# Editing an antibody Fv against NEDD8

The target was NEDD8, a small ubiquitin-like protein. The site centred on the hydrophobic sheet face that is typical of this fold, together with neighbouring loops and the C-terminal tail.

Target sequence: MLIKVKTLTGKEIEIDIEPTDKVDRIKERVEEKEGIPPQQQRLIFSGKQMNDDKTAADYKVQGGSVLHLVLALRGGDSILTPCV

Starting Fv: VH: EVQLLESGPGLVKPSQTLSLTCTVSGGSIIDDDYVWSWIRQHPGKGLEWIGYITYSGRANYNPSLKSRVAMSVDTSKNQFSLTLSSVTAADTAVYYCARMMRFLLLADIWGQGTLVTVSS VL: DIQMTQSPSSLSASVGDRVTIACRASQSIGLYLNWYQQKPGKAPKLLIYAADSLESGVPSRFSGSGSGTDFTLTISSVRPEDFATYFCQQFFTDSLTFGQGTKVDIK

Structure prediction before any mutation:
Amino acid sequence: MLIKVKTLTGKEIEIDIEPTDKVDRIKERVEEKEGIPPQQQRLIFSGKQMNDDKTAADYKVQGGSVLHLVLALRGGDSILTPCV
Amino acid sequence: EVQLLESGPGLVKPSQTLSLTCTVSGGSIIDDDYVWSWIRQHPGKGLEWIGYITYSGRANYNPSLKSRVAMSVDTSKNQFSLTLSSVTAADTAVYYCARMMRFLLLADIWGQGTLVTVSS
Amino acid sequence: DIQMTQSPSSLSASVGDRVTIACRASQSIGLYLNWYQQKPGKAPKLLIYAADSLESGVPSRFSGSGSGTDFTLTISSVRPEDFATYFCQQFFTDSLTFGQGTKVDIK
Repeated sequence: MLIKVKTLTGKEIEIDIEPTDKVDRIKERVEEKEGIPPQQQRLIFSGKQMNDDKTAADYKVQGGSVLHLVLALRGGDSILTPCV
Repeated sequence: EVQLLESGPGLVKPSQTLSLTCTVSGGSIIDDDYVWSWIRQHPGKGLEWIGYITYSGRANYNPSLKSRVAMSVDTSKNQFSLTLSSVTAADTAVYYCARMMRFLLLADIWGQGTLVTVSS
Repeated sequence: DIQMTQSPSSLSASVGDRVTIACRASQSIGLYLNWYQQKPGKAPKLLIYAADSLESGVPSRFSGSGSGTDFTLTISSVRPEDFATYFCQQFFTDSLTFGQGTKVDIK
């Protein structure tokens, strides 16, 4: 199924996933397109941060769903600096 | 279900220190996905963010209040607290504690609010 | 600090009206904007996050739009339970600020 991943700067990418895909696999697909390591990615759907060990189906992600990608800054990112 | 409840004195005299505690129930304050926040609302005015704190004790404060504000966490009691020093009538407000998502800084769970009146 | 200015400060509407509320940021903030609803005597409730995404359980008559400096909350057909005060909130910096609020009253 095709879903959209949207950044807070407004950039959108489209990725193809299965309902059984874990969130860590979804982050890998984002890396393939954007070059962003999964460890720097935070994916949000329906106001919830998605856990790596859960599946797309666990969050009820459907075709045409929009996931929000928030970037943790490189390893020095402070929780007190939420931008990017 | 996570719930937040504010506690503390409703009346504080000018120049004293306002102290409030938020008790978290139905979940753990020890959670990397969230920050724990205080937000106030002056009568007839909008919302003002005071600060947030992580369970490990890292805090960030509203610059306009930073010189008078301190926050702390007691993980053994599942609580976080606010102190505001040298209060004036301008500090009269409803004080809310809230849980905020760490990376979207949205408050998804709020306490019921507690009115603090600064009056002699 | 980033100032958030809402307009109008208040409005009156009849049930069934389309209501729009504007929020303007003093600098570009991308999609770093949340919207809250507050009913009298109650804590605020999250409606919209990241400018245009509905929180779970929020009716589809609510929508958000905009990016950069200009944002809009729309209620397509206002209902009696929608008479409340609405706040925007930016999170582009870690110095969070809210708009001053827009009160929506029954006409």

Residues are numbered sequentially along each chain; antibody residues carry VH or VL, and unlabelled ones belong to NEDD8. All structures and binding changes were computed, not measured in the lab.

At the start, CDR-H3 covered L8, I44 and V70, while VL reached K6, L8, H68 and the S46–G47 turn. Each candidate was built on the best design so far, called the incumbent, and compared with it.

## 1. VH F103Y/VL F92L

With VH F103Y/VL F92L in place, the antibody was predicted to bind about as before, and the incumbent stayed. In CDR-H3, tyrosine kept phenylalanine's packing on R42, Q49 and V70 and also reached A72. In CDR-L3, leucine lost a faint touch on C83. Both changes appeared peripheral.

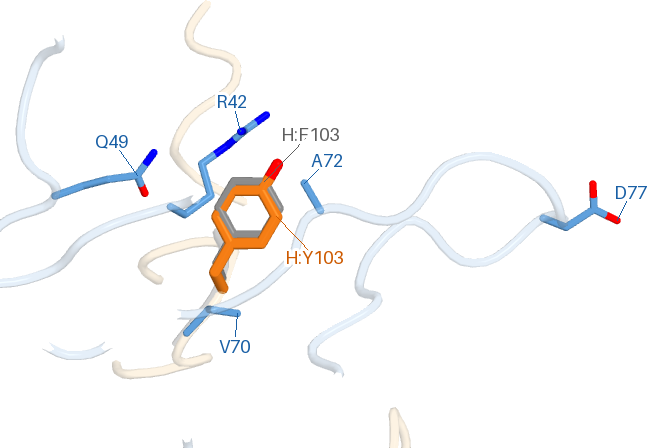
VH F103Y with R42, Q49, V70 and A72, showing the old side chain in gray, the new one in orange and target residues in blue. Dashes in these pictures mark polar contacts in a single prediction; the text goes by what most predictions agree on, which may be fewer bonds.

## 2. VH F103L/L104M

Set against the incumbent, VH F103L/L104M was predicted to outperform it, and both edits were carried forward. VH L103 retained the ring's contacts and added I44. VH M104 still lay against L8 and I44 but exchanged V70 for H68. These aliphatic side chains may have fitted the hydrophobic face more closely, though their contributions were not separated.

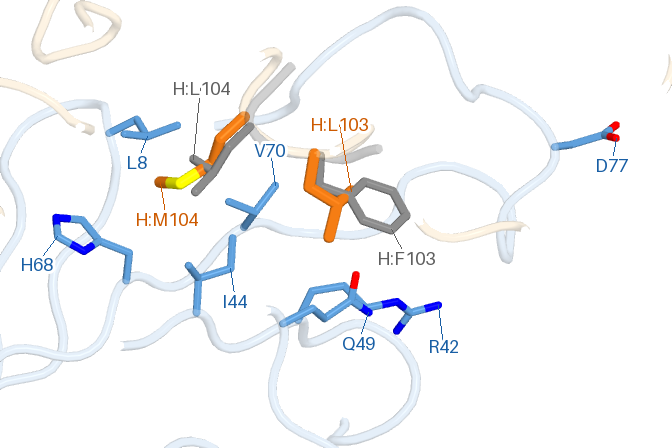
VH F103L/L104M with L8, R42, I44, Q49, H68 and V70.

## 3. VH L103P/VL Y32W

For VH L103P/VL Y32W, the computed result was a large loss, and the incumbent remained. No reliable complex emerged, so the new contacts were unknown. Proline could have distorted CDR-H3 and weakened its cover of I44 and V70, while tryptophan in CDR-L1 could have crowded L8, where tyrosine had rested.

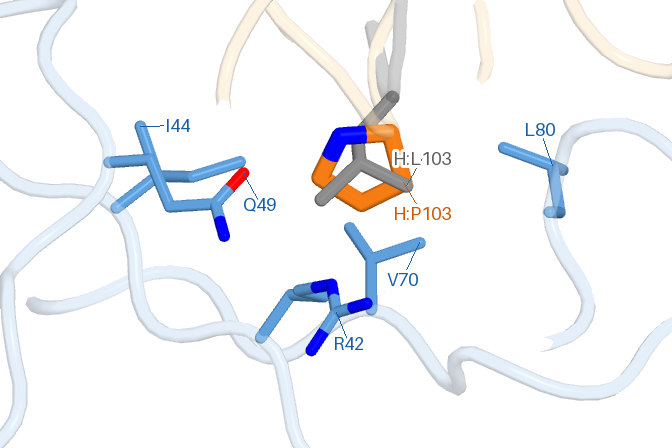
VH L103P with R42, I44, Q49 and V70.

## 4. VL Y32N/S53H

Carrying VL Y32N/S53H, the antibody was expected to bind far more loosely, so both edits were dropped. Its placement was again uncertain. Small, polar asparagine may have covered L8 poorly, and histidine in CDR-L2 may have been too bulky to reproduce serine's hydrogen bond to H68.

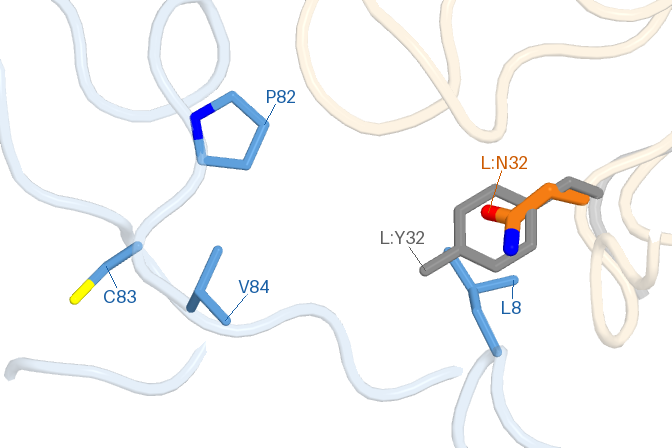
VL Y32N with L8, P82, C83 and V84.

## 5. VL L31V/Y49F

VL L31V/Y49F underperformed the incumbent in the prediction and was discarded. Valine in CDR-L1 kept the backbone hydrogen bond to L8 but no longer reached K6. At framework position VL 49, phenylalanine lacked the hydroxyl that had bonded to the S46 and G47 backbone, and lay against H68 instead.

The antibody shifted: VH L105 met L80, but VH M101 left K48 and VH M104 left L8. The tyrosine may have anchored the original orientation, although the valine could also have contributed.

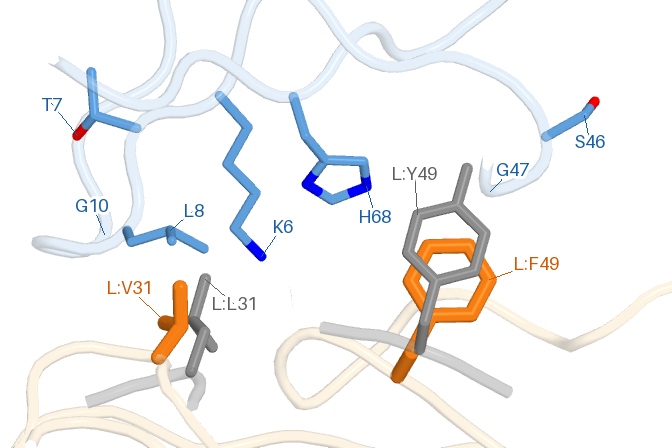
VL L31V/Y49F with K6, L8, G10, S46, G47 and H68.

## 6. VH L103G/VL Y49N

Modelled binding of VH L103G/VL Y49N fell far below that of the incumbent, which was retained. No binding arrangement could be trusted. Glycine removed the side chain covering R42, I44, Q49 and V70, and asparagine was probably too short to replace tyrosine at the S46–G47 turn. Either could have undermined the interface.

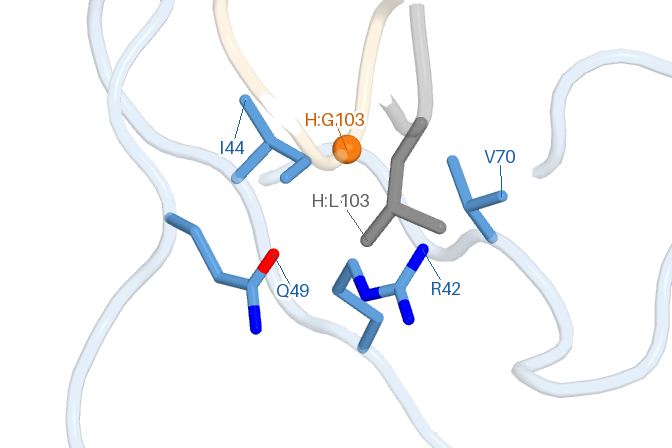
VH L103G with R42, I44, Q49 and V70.

## 7. VH Y52V/M104L

After VH Y52V/M104L, predicted binding was essentially unchanged, and neither edit was kept. Valine in CDR-H2 met L80, whereas tyrosine had made no consistent contact; VH L105 also reached L80. The restored VH L104 held L8 and I44 but missed H68. Either these changes offset each other or none mattered much.

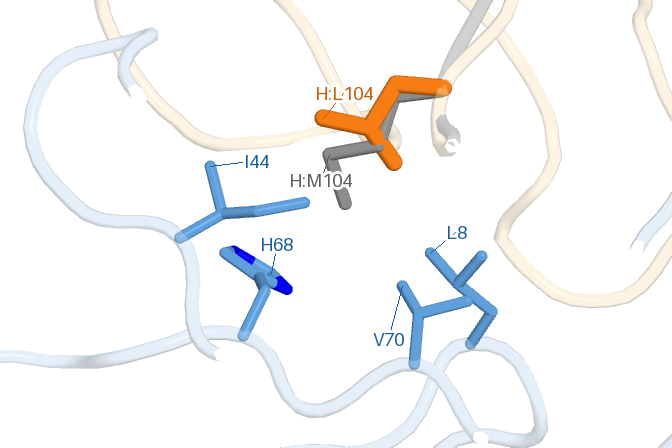
VH M104L with L8, I44, H68 and V70.

## 8. VH R58E/VL L31R

Compared with the incumbent, VH R58E/VL L31R was predicted to do worse and was rejected. The complex was too uncertain to reveal new contacts. In CDR-H2, VH R58 had hydrogen-bonded to the D77 backbone and touched I79; glutamate might have been repelled by D77. Arginine at VL 31 put a positive charge where leucine had rested against K6, L8 and G10, another plausible mismatch.

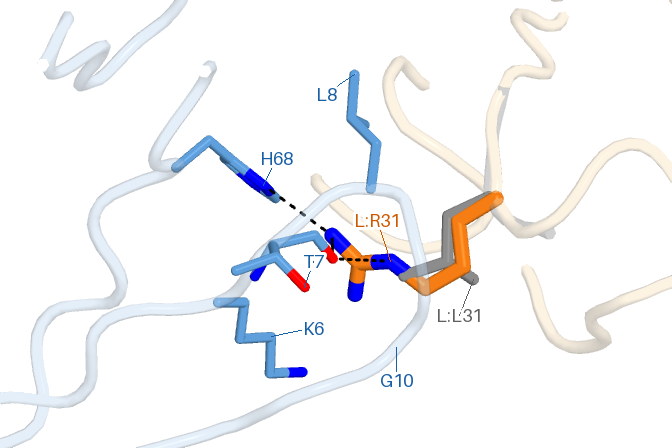
VL L31R with K6, T7, L8 and G10.

## 9. VL Y32R/D94L

For VL Y32R/D94L, the computed outcome was parity, leaving the incumbent in place. Arginine preserved the contact with L8, presumably through its long hydrocarbon stem. In CDR-L3, leucine touched I79 where aspartate had touched L80, and VH T54 lost I79. Tail contacts were rearranged without evident benefit.

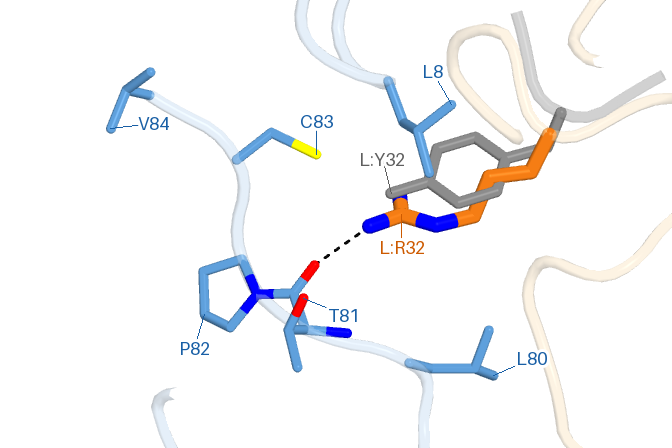
VL Y32R with L8, L80, P82 and C83.

## 10. VL G30Q/Y32R

With VL G30Q/Y32R, the antibody was predicted to bind more tightly, and this candidate became the incumbent. In CDR-L1, glycine had only grazed L8, whereas glutamine packed against T9. VL R32 kept L8, added C83 and hydrogen-bonded to the P82 backbone. VH L105 also gained L80.

The same arginine had brought no net gain in candidate 9, which hinted at a role for glutamine. The partner edits differed, however, so neither was isolated.

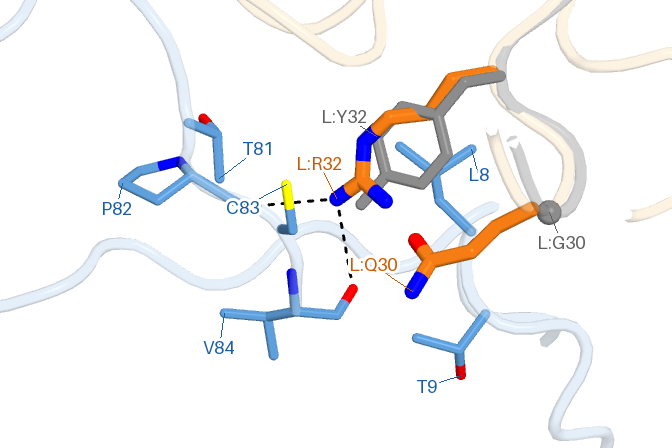
VL G30Q/Y32R with L8, T9, P82 and C83.

## 11. VH M101L/VL E55Q

VH M101L/VL E55Q outperformed the incumbent in the prediction and replaced it. Leucine in CDR-H3 kept I44 but gave up methionine's contacts with G47 and K48. Glutamine in CDR-L2 only brushed S46 and G47, as glutamate had. VH D33 gained Q49, while VH L103 lost Q49, VH T54 lost I79 and VH L105 lost L80.

The contacts did not explain the gain. Removing a charge near the turn, or placing a less flexible side chain on I44, might have helped.

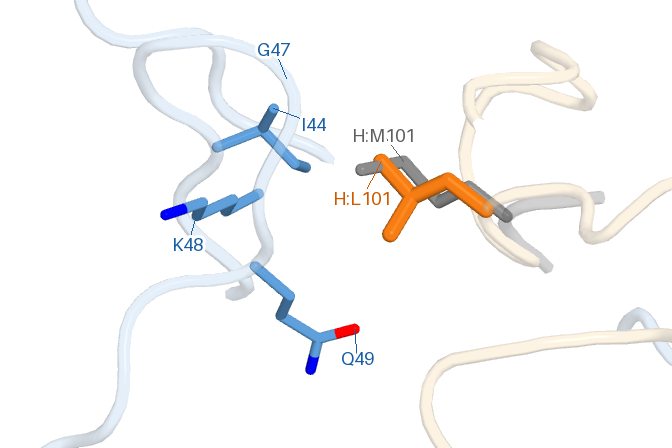
VH M101L with I44, G47, K48 and Q49.

## 12. VH L103F/VL Y49M

Modelled binding dropped sharply for VH L103F/VL Y49M, and the incumbent stood. Phenylalanine kept R42 and V70 and reached Q49 and T81, but lost I44. Methionine still lay against S46 and G47 without hydrogen-bonding to them, and VH M104 lost L8. Since the starting design had accommodated VH F103, the missing tyrosine was a likely contributor.

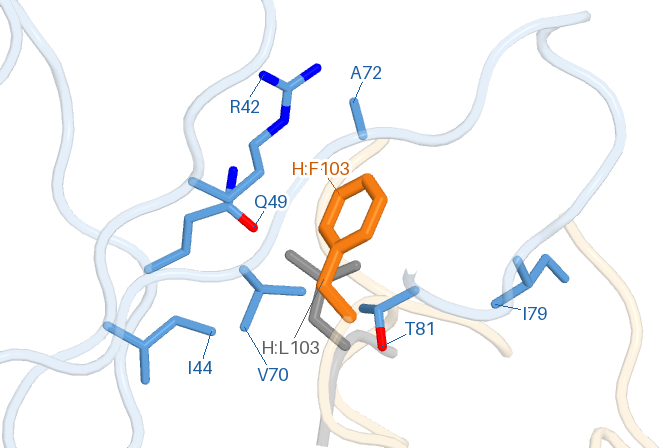
VH L103F with R42, I44, Q49, V70 and T81.

## 13. VH V35P/VL Y49D

Once VH V35P/VL Y49D was introduced, the antibody was expected to bind much more weakly, and the candidate was set aside. Proline in CDR-H1 packed on I79, where valine had only skimmed L80. Aspartate hydrogen-bonded to the G47 backbone but lost tyrosine's bond to S46 and its packing on the turn.

VH L105 gained I79 and L80, and VL S56 made a backbone hydrogen bond to S46. These apparently could not compensate, as VH D33 also lost Q49 and VH M104 again lost L8.

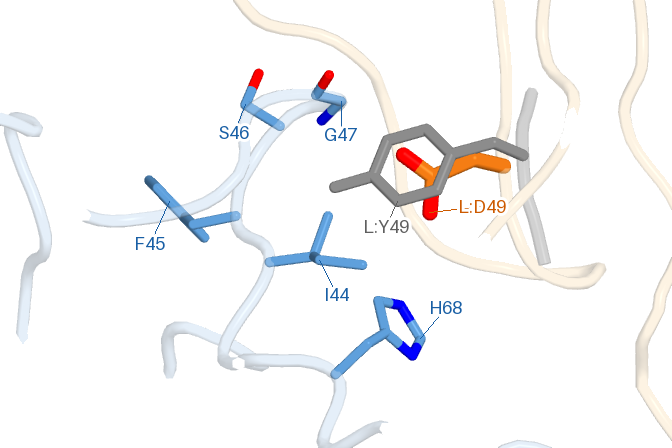
VL Y49D with F45, S46, G47 and H68.

## 14. VH L106P/VL F91Y

Against the incumbent, VH L106P/VL F91Y was predicted to fare far worse and was not kept. No dependable complex was obtained. VH L106 had scarcely contacted G47, so proline might have acted by reshaping CDR-H3. In CDR-L3, VL F91 had rested on L8, where an added hydroxyl might have been buried without a partner.

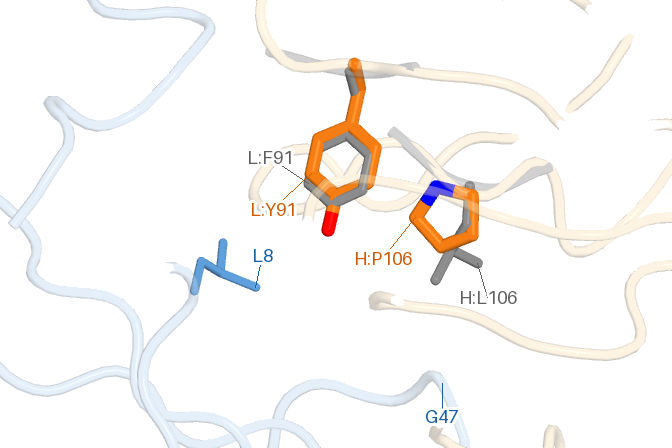
VH L106P/VL F91Y with L8 and G47.

## 15. VH R102E/M104L

For VH R102E/M104L, computed binding was about level with the incumbent, which stayed. In CDR-H3, arginine had packed on I79 and L80, whereas glutamate merely grazed I79. VH L104 again kept L8 and I44 without H68, and VH L103 regained Q49. Tolerance of the charge reversal suggested that VH 102 was not a key anchor.

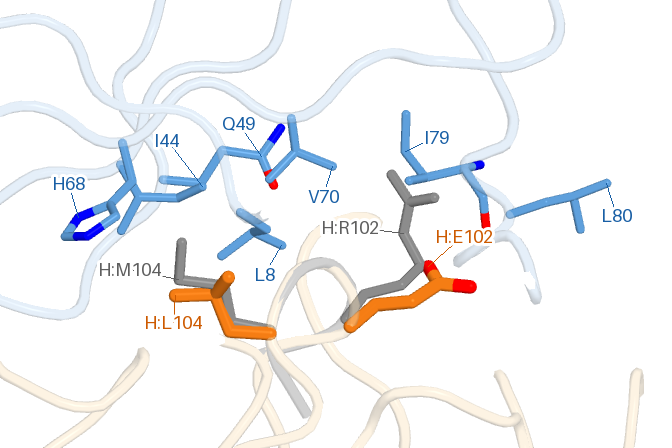
VH R102E/M104L with L8, I44, Q49, H68, I79 and L80.

## The final design and what NEDD8 favored

Candidate 11 was the overall best, carrying VH M101L/F103L/L104M and VL G30Q/Y32R/E55Q. It was predicted to bind far better than the starting Fv, with a confidently modelled interface.

Final Fv: VH: EVQLLESGPGLVKPSQTLSLTCTVSGGSIIDDDYVWSWIRQHPGKGLEWIGYITYSGRANYNPSLKSRVAMSVDTSKNQFSLTLSSVTAADTAVYYCARMLRLMLLADIWGQGTLVTVSS VL: DIQMTQSPSSLSASVGDRVTIACRASQSIQLRLNWYQQKPGKAPKLLIYAADSLQSGVPSRFSGSGSGTDFTLTISSVRPEDFATYFCQQFFTDSLTFGQGTKVDIK

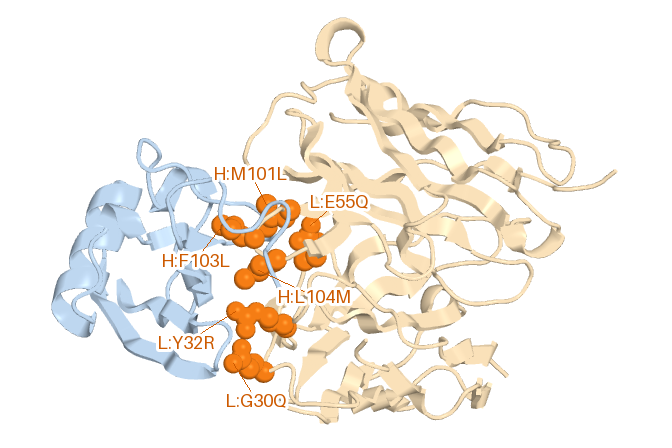
The whole final complex, with NEDD8 in pale blue, the Fv in pale orange and side chains that differ from the start as orange spheres.

The predictions favored aliphatic side chains over the hydrophobic face: leucine at VH 101 on I44, leucine at VH 103 on R42, I44 and V70, and methionine or leucine at VH 104 on L8 and I44. Around L8, they favored keeping VL L31 and VL F91, with a long side chain such as arginine at VL 32 and glutamine at VL 30 reaching T9. The salt bridge from VL D52 to K6 persisted but was never tested.

At the S46–G47 turn, they favored VL Y49, which combined ring packing with hydrogen bonds to the target backbone. Every candidate that replaced it lost predicted binding, although each carried a second edit.

With the same caveat, they argued against prolines in the VH loops, glycine at VH 103, tryptophan or asparagine at VL 32, arginine at VL 31 and tyrosine at VL 91. Tail contacts came and went, and even those of VL R32 with P82 and C83 were absent from the final model. The predictions gave little reason to pursue the tail at the expense of L8, I44 or the turn.